The target is cytokinin riboside 5'-monophosphate phosphoribohydrolase, an enzyme from Dioscorea. The site spans a short strand and the helices and loops around it, and the binder is a 126-residue nanobody.

Target sequence: MKAEMSNYSDAFIALPGGYGTLEELFEVISWAQLDIHNKPIRLLNVDGYYNSLLSFIDKVLQEGFINPAERQIIISSSNAKELIENLEEYSHSMNKLQQN

Starting nanobody: QVQLQESGGGLVMTGGSLRLSCAVSGRTSSTESVAWFRQAPGKEREFVSGMRWDTGTTYSADSVKDRFTISRDKTKNTVYLQMNSLKPEDTAVYYCAATNLWVPLNENAKDYFKYWGQGTQVTVSS

Here is the predicted structure of the unmutated complex.
Amino acid sequence: MKAEMSNYSDAFIALPGGYGTLEELFEVISWAQLDIHNKPIRLLNVDGYYNSLLSFIDKVLQEGFINPAERQIIISSSNAKELIENLEEYSHSMNKLQQN
Amino acid sequence: QVQLQESGGGLVMTGGSLRLSCAVSGRTSSTESVAWFRQAPGKEREFVSGMRWDTGTTYSADSVKDRFTISRDKTKNTVYLQMNSLKPEDTAVYYCAATNLWVPLNENAKDYFKYWGQGTQVTVSS
């Protein structure tokens, strides 16, 4: 299985991968925290591959090292169709807010 | 596509216990998280307790964390809420909910839950 992040439309989607994927994932998260981009970041959690990472990120929030808005930068699902559906809903909601 | 049905609500005295059940059916293979919410008269629906389906890790609101325990039986696709030391302020309609997203399970989680049961009434009398 090839480890990589994919840029789907106006979003970042991380697939299962190793250190290189994790490095890229946290790089784009850090850029989002700095408001360098506002693209959604999603994690495809095939067969629970990222369960430990997600649990640790939830703990980072619980310990106060990130705030709730920063925690929402990453959303994950084990189902690619559900992630794409979530991305479409996010993009639609953001377009409405900007046009109002 | 995912269907939820609560049961086990009823009338109970202050200090009593009650166990709610939630049967989860339909296409359940992508369920990431399940949770119980409640809505008291005149109030917004609020998070009670939630669980990561695969890992079993649980999260509970501070107001109930010492008294309520969420659990599941994966072979029966059933979620439970064990409620102990009930107080009149626990009176509410309790809803079972599920989502296919891994999101924080806390008071801000409501809008990420896509599938909801019909609710079961819990009334705690003095």
């Amino acid at each position: 299985m090839k480890a990589e992040m994919s840029n789907y439309s106006d979003a970042f989607i991380a697939l299962p991968g190793g250190y290189g994927t994790l490095e890229e994932l946290f790089e784009v998260i850090s850029w989002a925290q700095l408001d360098i981009h506002n693209k959604p970041i999603r994690l495809l959690n095939v067969d629970g591959y990222y369960n430990s990472l997600l649990s640790f990120i939830d703990k980072v929030l619980q310990e106060g090292f990130i705030n709730p808005a920063e925690r929402q930068i990453i959303i994950s699902s084990s189902n690619a169709k559900e992630l794409i559906e979530n991305l479409e809903e996010y993009s639609h909601s953001m377009n409405k807010l900007q046009q109002n | 596509q995912v269907q939820l049905q609560e049961s086990g609500g009823g009338l109970v005295m202050t200090g009593g216990s009650l166990r709610l059940s939630c049967a989860v059916s339909g296409r359940t293979s992508s369920t990431e998280s399940v949770a119980w919410f409640r809505q008291a008269p005149g109030k917004e629906r609020e998070f009670v307790s939630g669980m990561r389906w695969d890992t079993g890790t649980t999260y509970s609101a501070d107001s109930v964390k010492d008294r309520f325990t969420i659990s599941r039986d994966k072979t029966k696709n059933t979620v439970y809420l064990q409620m102990n030391s009930l107080k009149p302020e626990d009176t509410a309609v309790y809803y079972c909910a599920a989502t296919n997203l891994w999101v924080p399970l806390n008071e801000n989680a409501k809008d990420y839950f896509k599938y909801w049961g019909q609710g079961t009434q819990v009334t705690v009398s003095s």

All structures and binding effects here are computed, and none has been measured. Numbering is sequential along each chain rather than by an antibody scheme.

At the start, the nanobody's CDR3 loop lies against the target strand. Binder W102 pairs its backbone with target S76, while binder L101, V103 and Y112 gather around target I75. From CDR1, E32 hydrogen-bonds to target S78, and from CDR2, R52 forms a salt bridge with target D58. This design is the first running best. Every mutation is in the binder, and each mutant is built on the running best of the moment.

The first mutant carries D54->Q, N100->H and V103->L: predicted binding deteriorates versus the running best. N100 hydrogen-bonds to target E82, V103 rests on target I75, and D54 only grazes target N51. The larger histidine and leucine may fit poorly, but the mutant has no reliable pose in which to check.

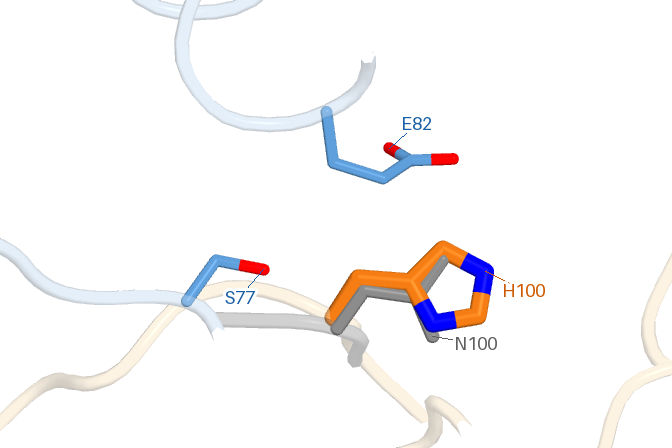
N100->H near target S77 and E82, overlaid on the earlier pose, with the old side chain gray, the new one orange and target residues blue. Dashes in these pictures mark polar contacts in a single prediction; a bond that most other predictions lack is treated as absent in the text.

The model says that T55->P, L101->S and Y112->I weaken the interface. The original residues lie against target N51, I75/N86 and Q72/I75, respectively. The mutant cannot be placed with confidence. Lost nonpolar cover over target I75 is one plausible cause, and proline's constraint on the CDR2 backbone is another.

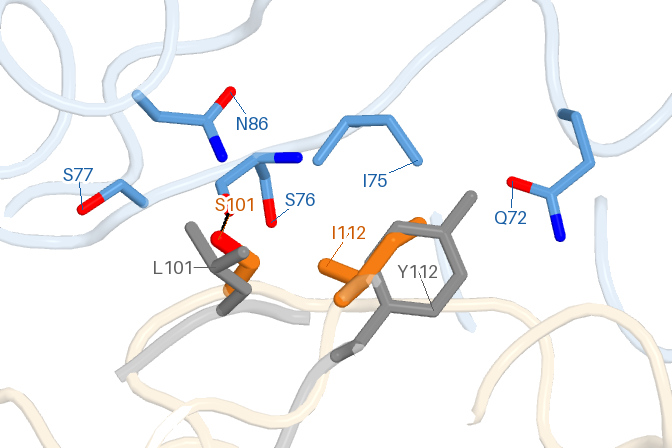
L101->S and Y112->I with target Q72, I75 and N86.

The S30->Y mutant shows poorer predicted binding. In CDR1, S30 only brushes target N79, and the tyrosine's position is uncertain. As the sole mutation, it accounts for the decline in this background, although the contacts do not say why.

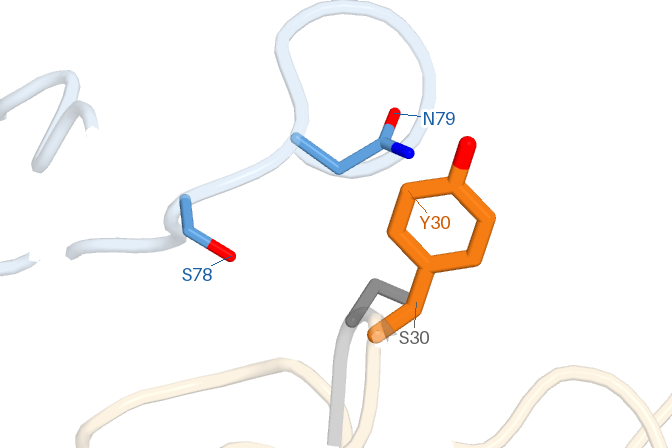
S30->Y near target S78 and N79, overlaid on the earlier pose.

It would seem that L101->V, Y112->N and Y115->W leave computed affinity lower. Y115 has no lasting contact with the target, whereas L101 and Y112 both cover target I75. No dependable pose emerges, but a shorter valine and a small, polar asparagine could leave that hydrophobic side chain more exposed.

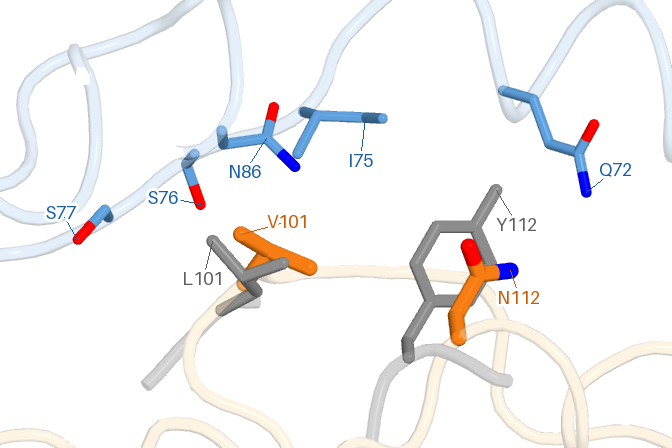
L101->V and Y112->N with target Q72, I75 and N86.

Relative to the running best, S30->G, L101->I and W102->M are predicted to disfavor complex formation. W102 has the most to lose: it sits against target N51, L54 and S76 and hydrogen-bonds to target D58. Methionine offers neither the broad ring nor its NH donor. With three mutations and no settled pose, that explanation remains an inference.

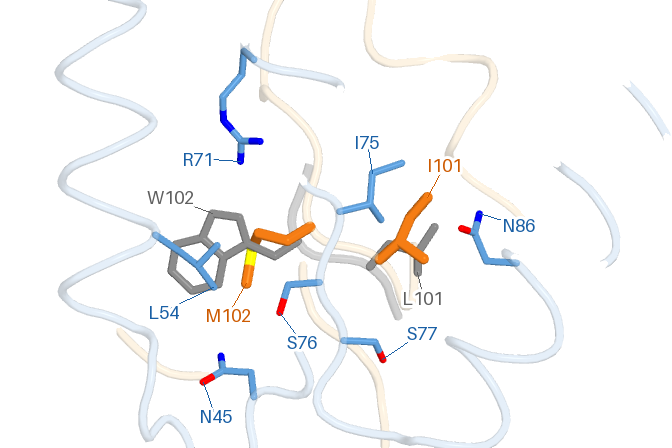
W102->M and L101->I near target L54, I75 and S76, overlaid on the earlier pose.

The binder is next altered by R52->N, T57->V and L101->A, and its modelled grip loosens. T57 makes no steady contact with the target. Neutral asparagine cannot keep the salt bridge from R52 to target D58, and alanine lacks leucine's reach toward target I75 and N86. Either loss could matter, though the new geometry is unresolved.

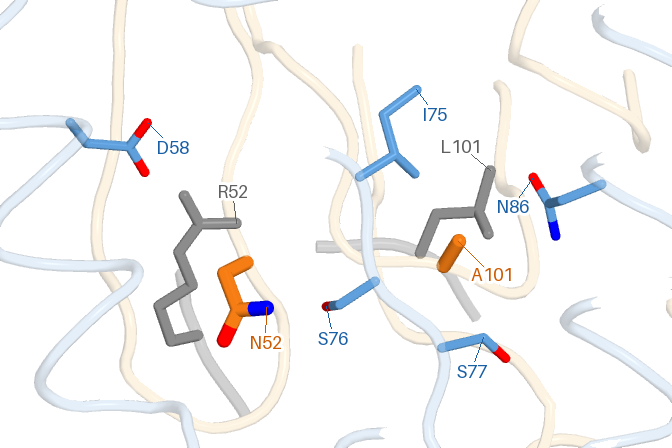
L101->A and R52->N with target D58, I75 and N86.

With R52->N, L101->Y and A109->V, predicted binding falls below the running best. A109 has no stable target contact, the charge at position 52 is again removed, and a bulky ring replaces the leucine beside target I75. No trustworthy pose results. Both smaller and larger replacements for L101 have now fared worse, though always alongside other mutations.

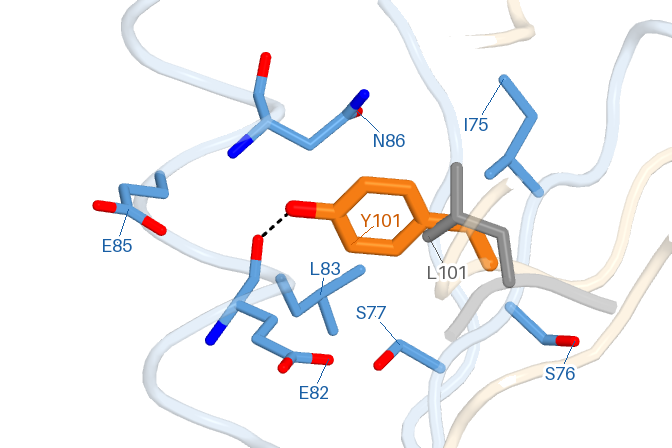
L101->Y with target I75, E82, L83 and N86.

According to the model, S30->Y, R52->H and Y112->M strengthen the interface. Y30 now lies against target E82, H52 gives up the salt bridge and only skims target D58, and M112 keeps target Q72 but leaves I75. The pose also shifts: binder R27 gains salt bridges to target E82 and E85, binder P104 meets target D58, and binder K114 loses its bridge to target E85.

S30->Y was unfavorable alone, so its effect may depend on its companions or on the shifted pose. All three mutations are carried forward in the new running best.

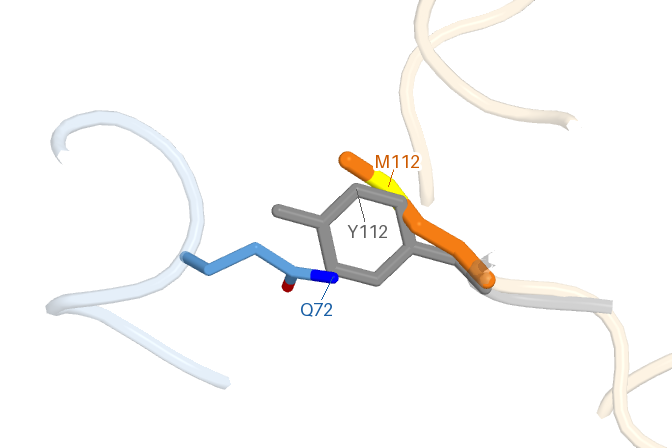
Y112->M beside target Q72, with the old binder overlaid on the new pose.

The mutant with R27->G, S29->T and P104->D shows much poorer predicted binding. S29 has no steady partner, but glycine removes the salt bridges R27 has just gained. P104 rests on target D58 and L61, so aspartate there would bring like charges together and free a constrained backbone. These are likely costs, though no clear pose confirms them.

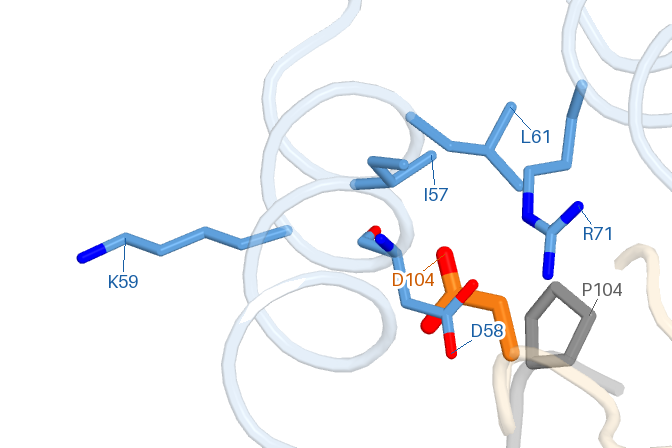
P104->D near target D58, L61 and R71, overlaid on the earlier pose.

It appears that N108->H leaves predicted affinity higher. The asparagine in CDR3 touches target L61, and histidine keeps that contact while also reaching target P68. Its flat ring probably offers more surface to these nonpolar side chains. This gain can be credited to a single mutation, and H108 joins the running best.

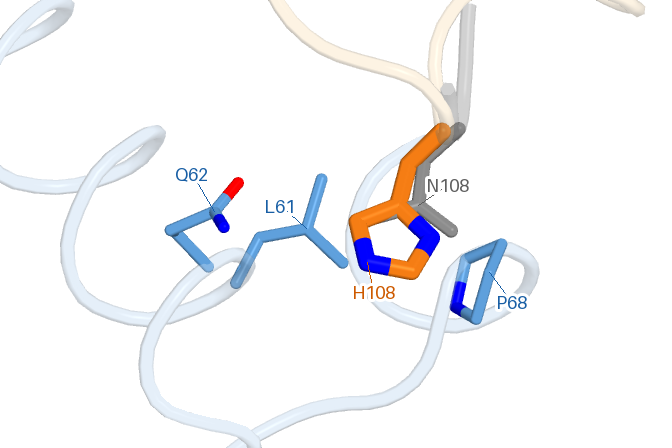
N108->H with target L61, Q62 and P68.

Against that running best, Y30->E, T55->I and P104->K seem to strongly disfavor the modelled complex. Y30 and T55 here make only glancing contact with target E82 and N51, while P104 nestles against target D58, L61 and R71. The mutant's placement is uncertain. Glutamate may be repelled by target E82, and a long, flexible lysine may not fit where compact proline does.

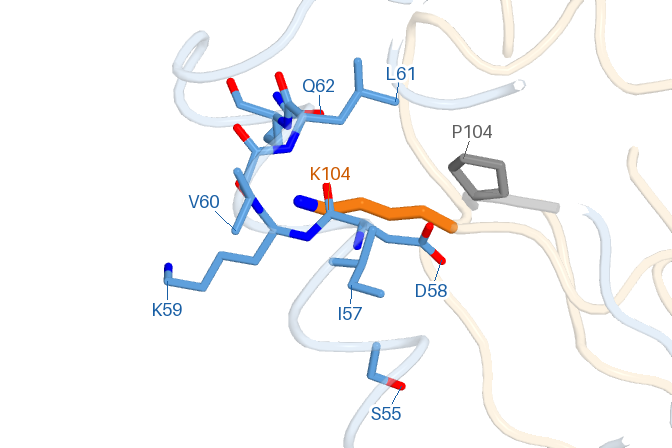
P104->K near target D58, L61 and Q62, overlaid on the earlier pose.

The binder is changed by W102->Y, V103->I and P104->L, and its predicted grip loosens sharply. V103 by now only grazes target D58, but its two neighbors make close contacts along the target helix from N51 to L61. No convincing pose remains. Keeping the segment aromatic and hydrophobic is apparently not enough, which suggests that exact shape matters.

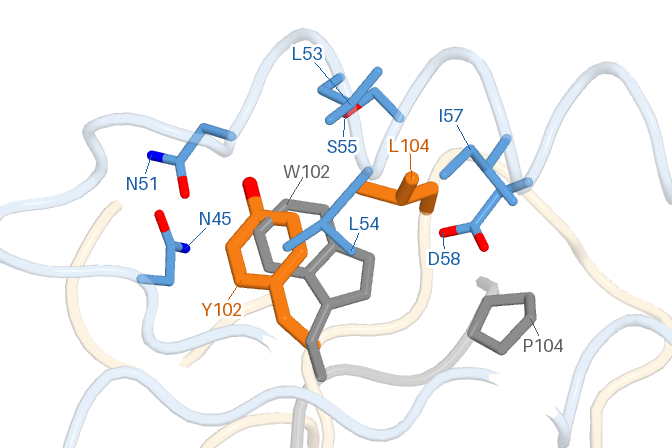
W102->Y and P104->L near target N51, L54, S55 and D58, overlaid on the earlier pose.

Next is N106->D: computed binding holds about steady versus the running best. N106 lightly brushes target D58, L61 and Q62, and aspartate brushes only Q62. Such marginal contacts probably contribute little either way. The running best keeps N106.

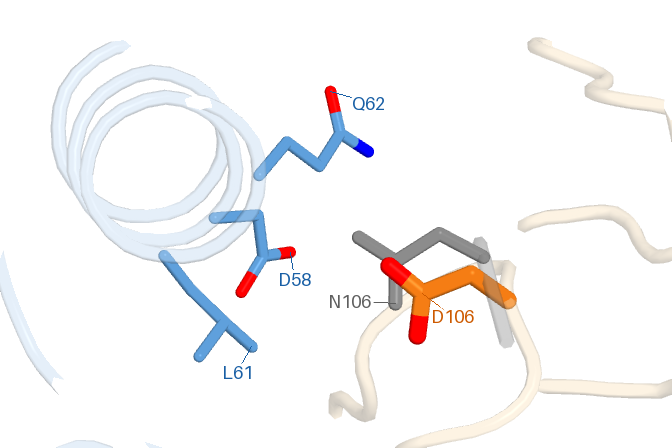
N106->D with target D58, L61 and Q62.

The model says that S29->G, E32->D and P104->Y greatly weaken the interface. In the running best, S29 hydrogen-bonds to target E82, and E32 to target S77 and S78. Aspartate keeps the charge but may fall short of those partners, while tyrosine may crowd the proline's place by target D58, L61 and R71. There is no reliable pose, and the effects cannot be separated.

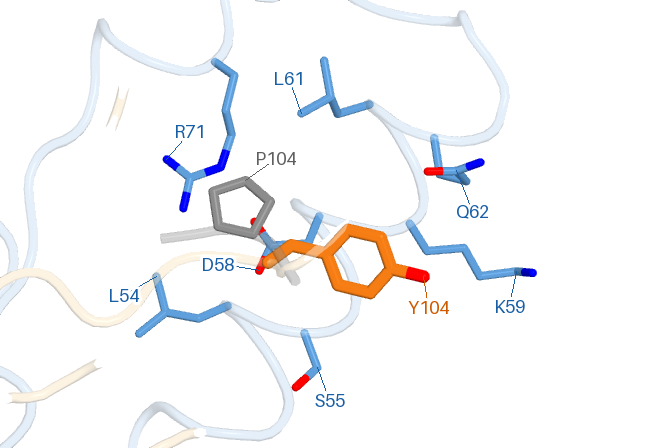
P104->Y with target D58, L61, Q62 and R71.

The mutant with S29->N, T55->S and N100->Q shows better predicted binding. N29 loses serine's contact with target E82, and S55 skims target N51 as threonine did. Q100 keeps the backbone hydrogen bond to target S77 and still leans on target E82, but no longer hydrogen-bonds to it. Elsewhere, binder Y30 gains contact with target N79. With hydrogen bonds lost, the contacts do not readily explain the gain. All three mutations pass into the running best.

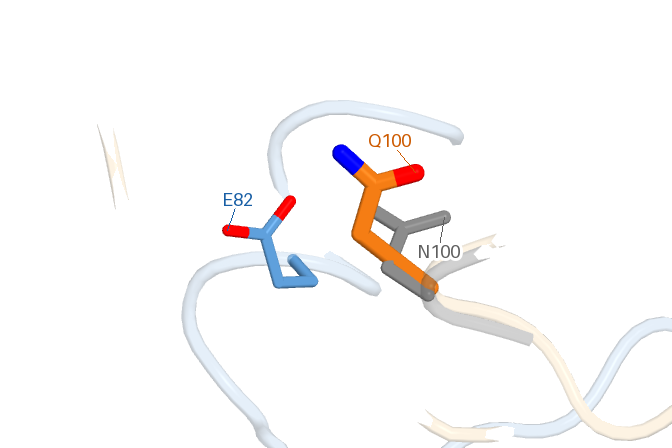
N100->Q beside target E82.

It would seem that R27->T, Y30->W and E32->K leave predicted affinity far lower. R27 has no steady contact by this stage, but Y30 lies on target N79 and E82, and E32 hydrogen-bonds to both the side chain and backbone of target S78. The mutant adopts a different pose in which none of the new residues holds a contact. Lysine cannot accept hydrogen bonds as glutamate does, which may help release CDR1.

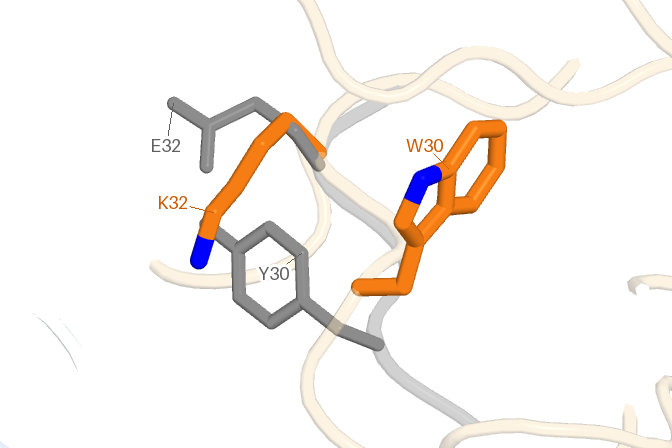
Y30->W and E32->K, with the old binder overlaid on the new pose and no target residue near enough to draw.

Relative to the running best, T28->N, Y59->N and V103->Y are predicted to strongly disfavor complex formation. The original residues only just reach target E82, Q62 and D58, respectively, and the mutant has no well-defined pose. Such light contacts do not explain so large a drop. Crowding by the new tyrosine or a change in loop shape is possible.

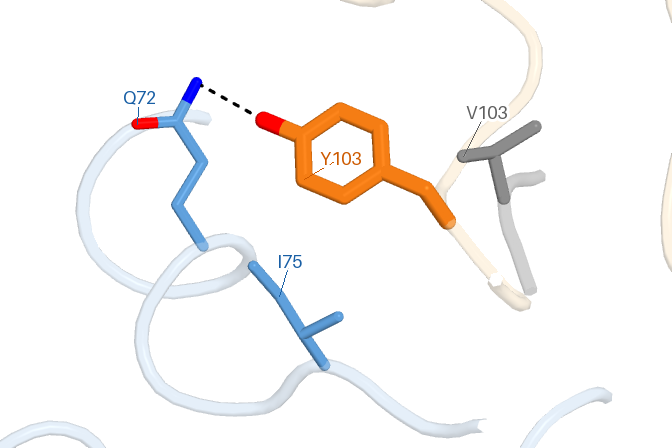
V103->Y with target Q72 and I75.

The best design overall carries S29->N, S30->Y, R52->H, T55->S, N100->Q, N108->H and Y112->M. Its predicted binding is far better than that of the starting nanobody, and its interface is modelled with moderate confidence.

Final sequence: QVQLQESGGGLVMTGGSLRLSCAVSGRTNYTESVAWFRQAPGKEREFVSGMHWDSGTTYSADSVKDRFTISRDKTKNTVYLQMNSLKPEDTAVYYCAATQLWVPLNEHAKDMFKYWGQGTQVTVSS

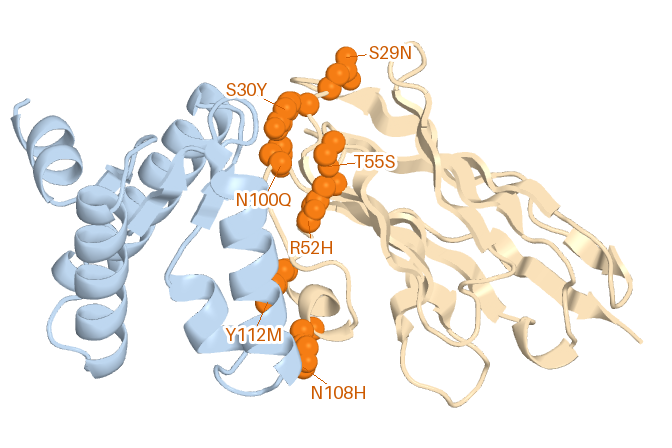
The whole final complex, with the target pale blue, the binder pale orange and side chains that differ from the start as orange spheres.

The predictions favor a binder built around CDR3. Tryptophan at 102 covers target N51, L54 and S55, hydrogen-bonds to target D58 and pairs its backbone with target S76. Beside it, leucine at 101 covers target I75, and compact proline at 104 fits against target D58 and L61. Histidine at 108, next to target L61, is the only improvement isolated by a single mutation.

Around this core, the favored design has glutamate at 32 to accept hydrogen bonds from target S78, tyrosine at 30 against target N79 and E82, and glutamine at 100 by target S77 and E82. Methionine at 112 meets target Q72, and lysine at 114 pairs with target E89. The starting salt bridge from binder R52 is dispensable in at least one combination.

The predictions argue against replacing binder L101, W102 or P104, enlarging V103, and shortening E32 or reversing its charge. Each of these warnings rests on mutants with several mutations, so no single position is proven essential. Tyrosine at 30 is best kept with H52 and M112, since it lowers predicted binding when added alone to the starting design.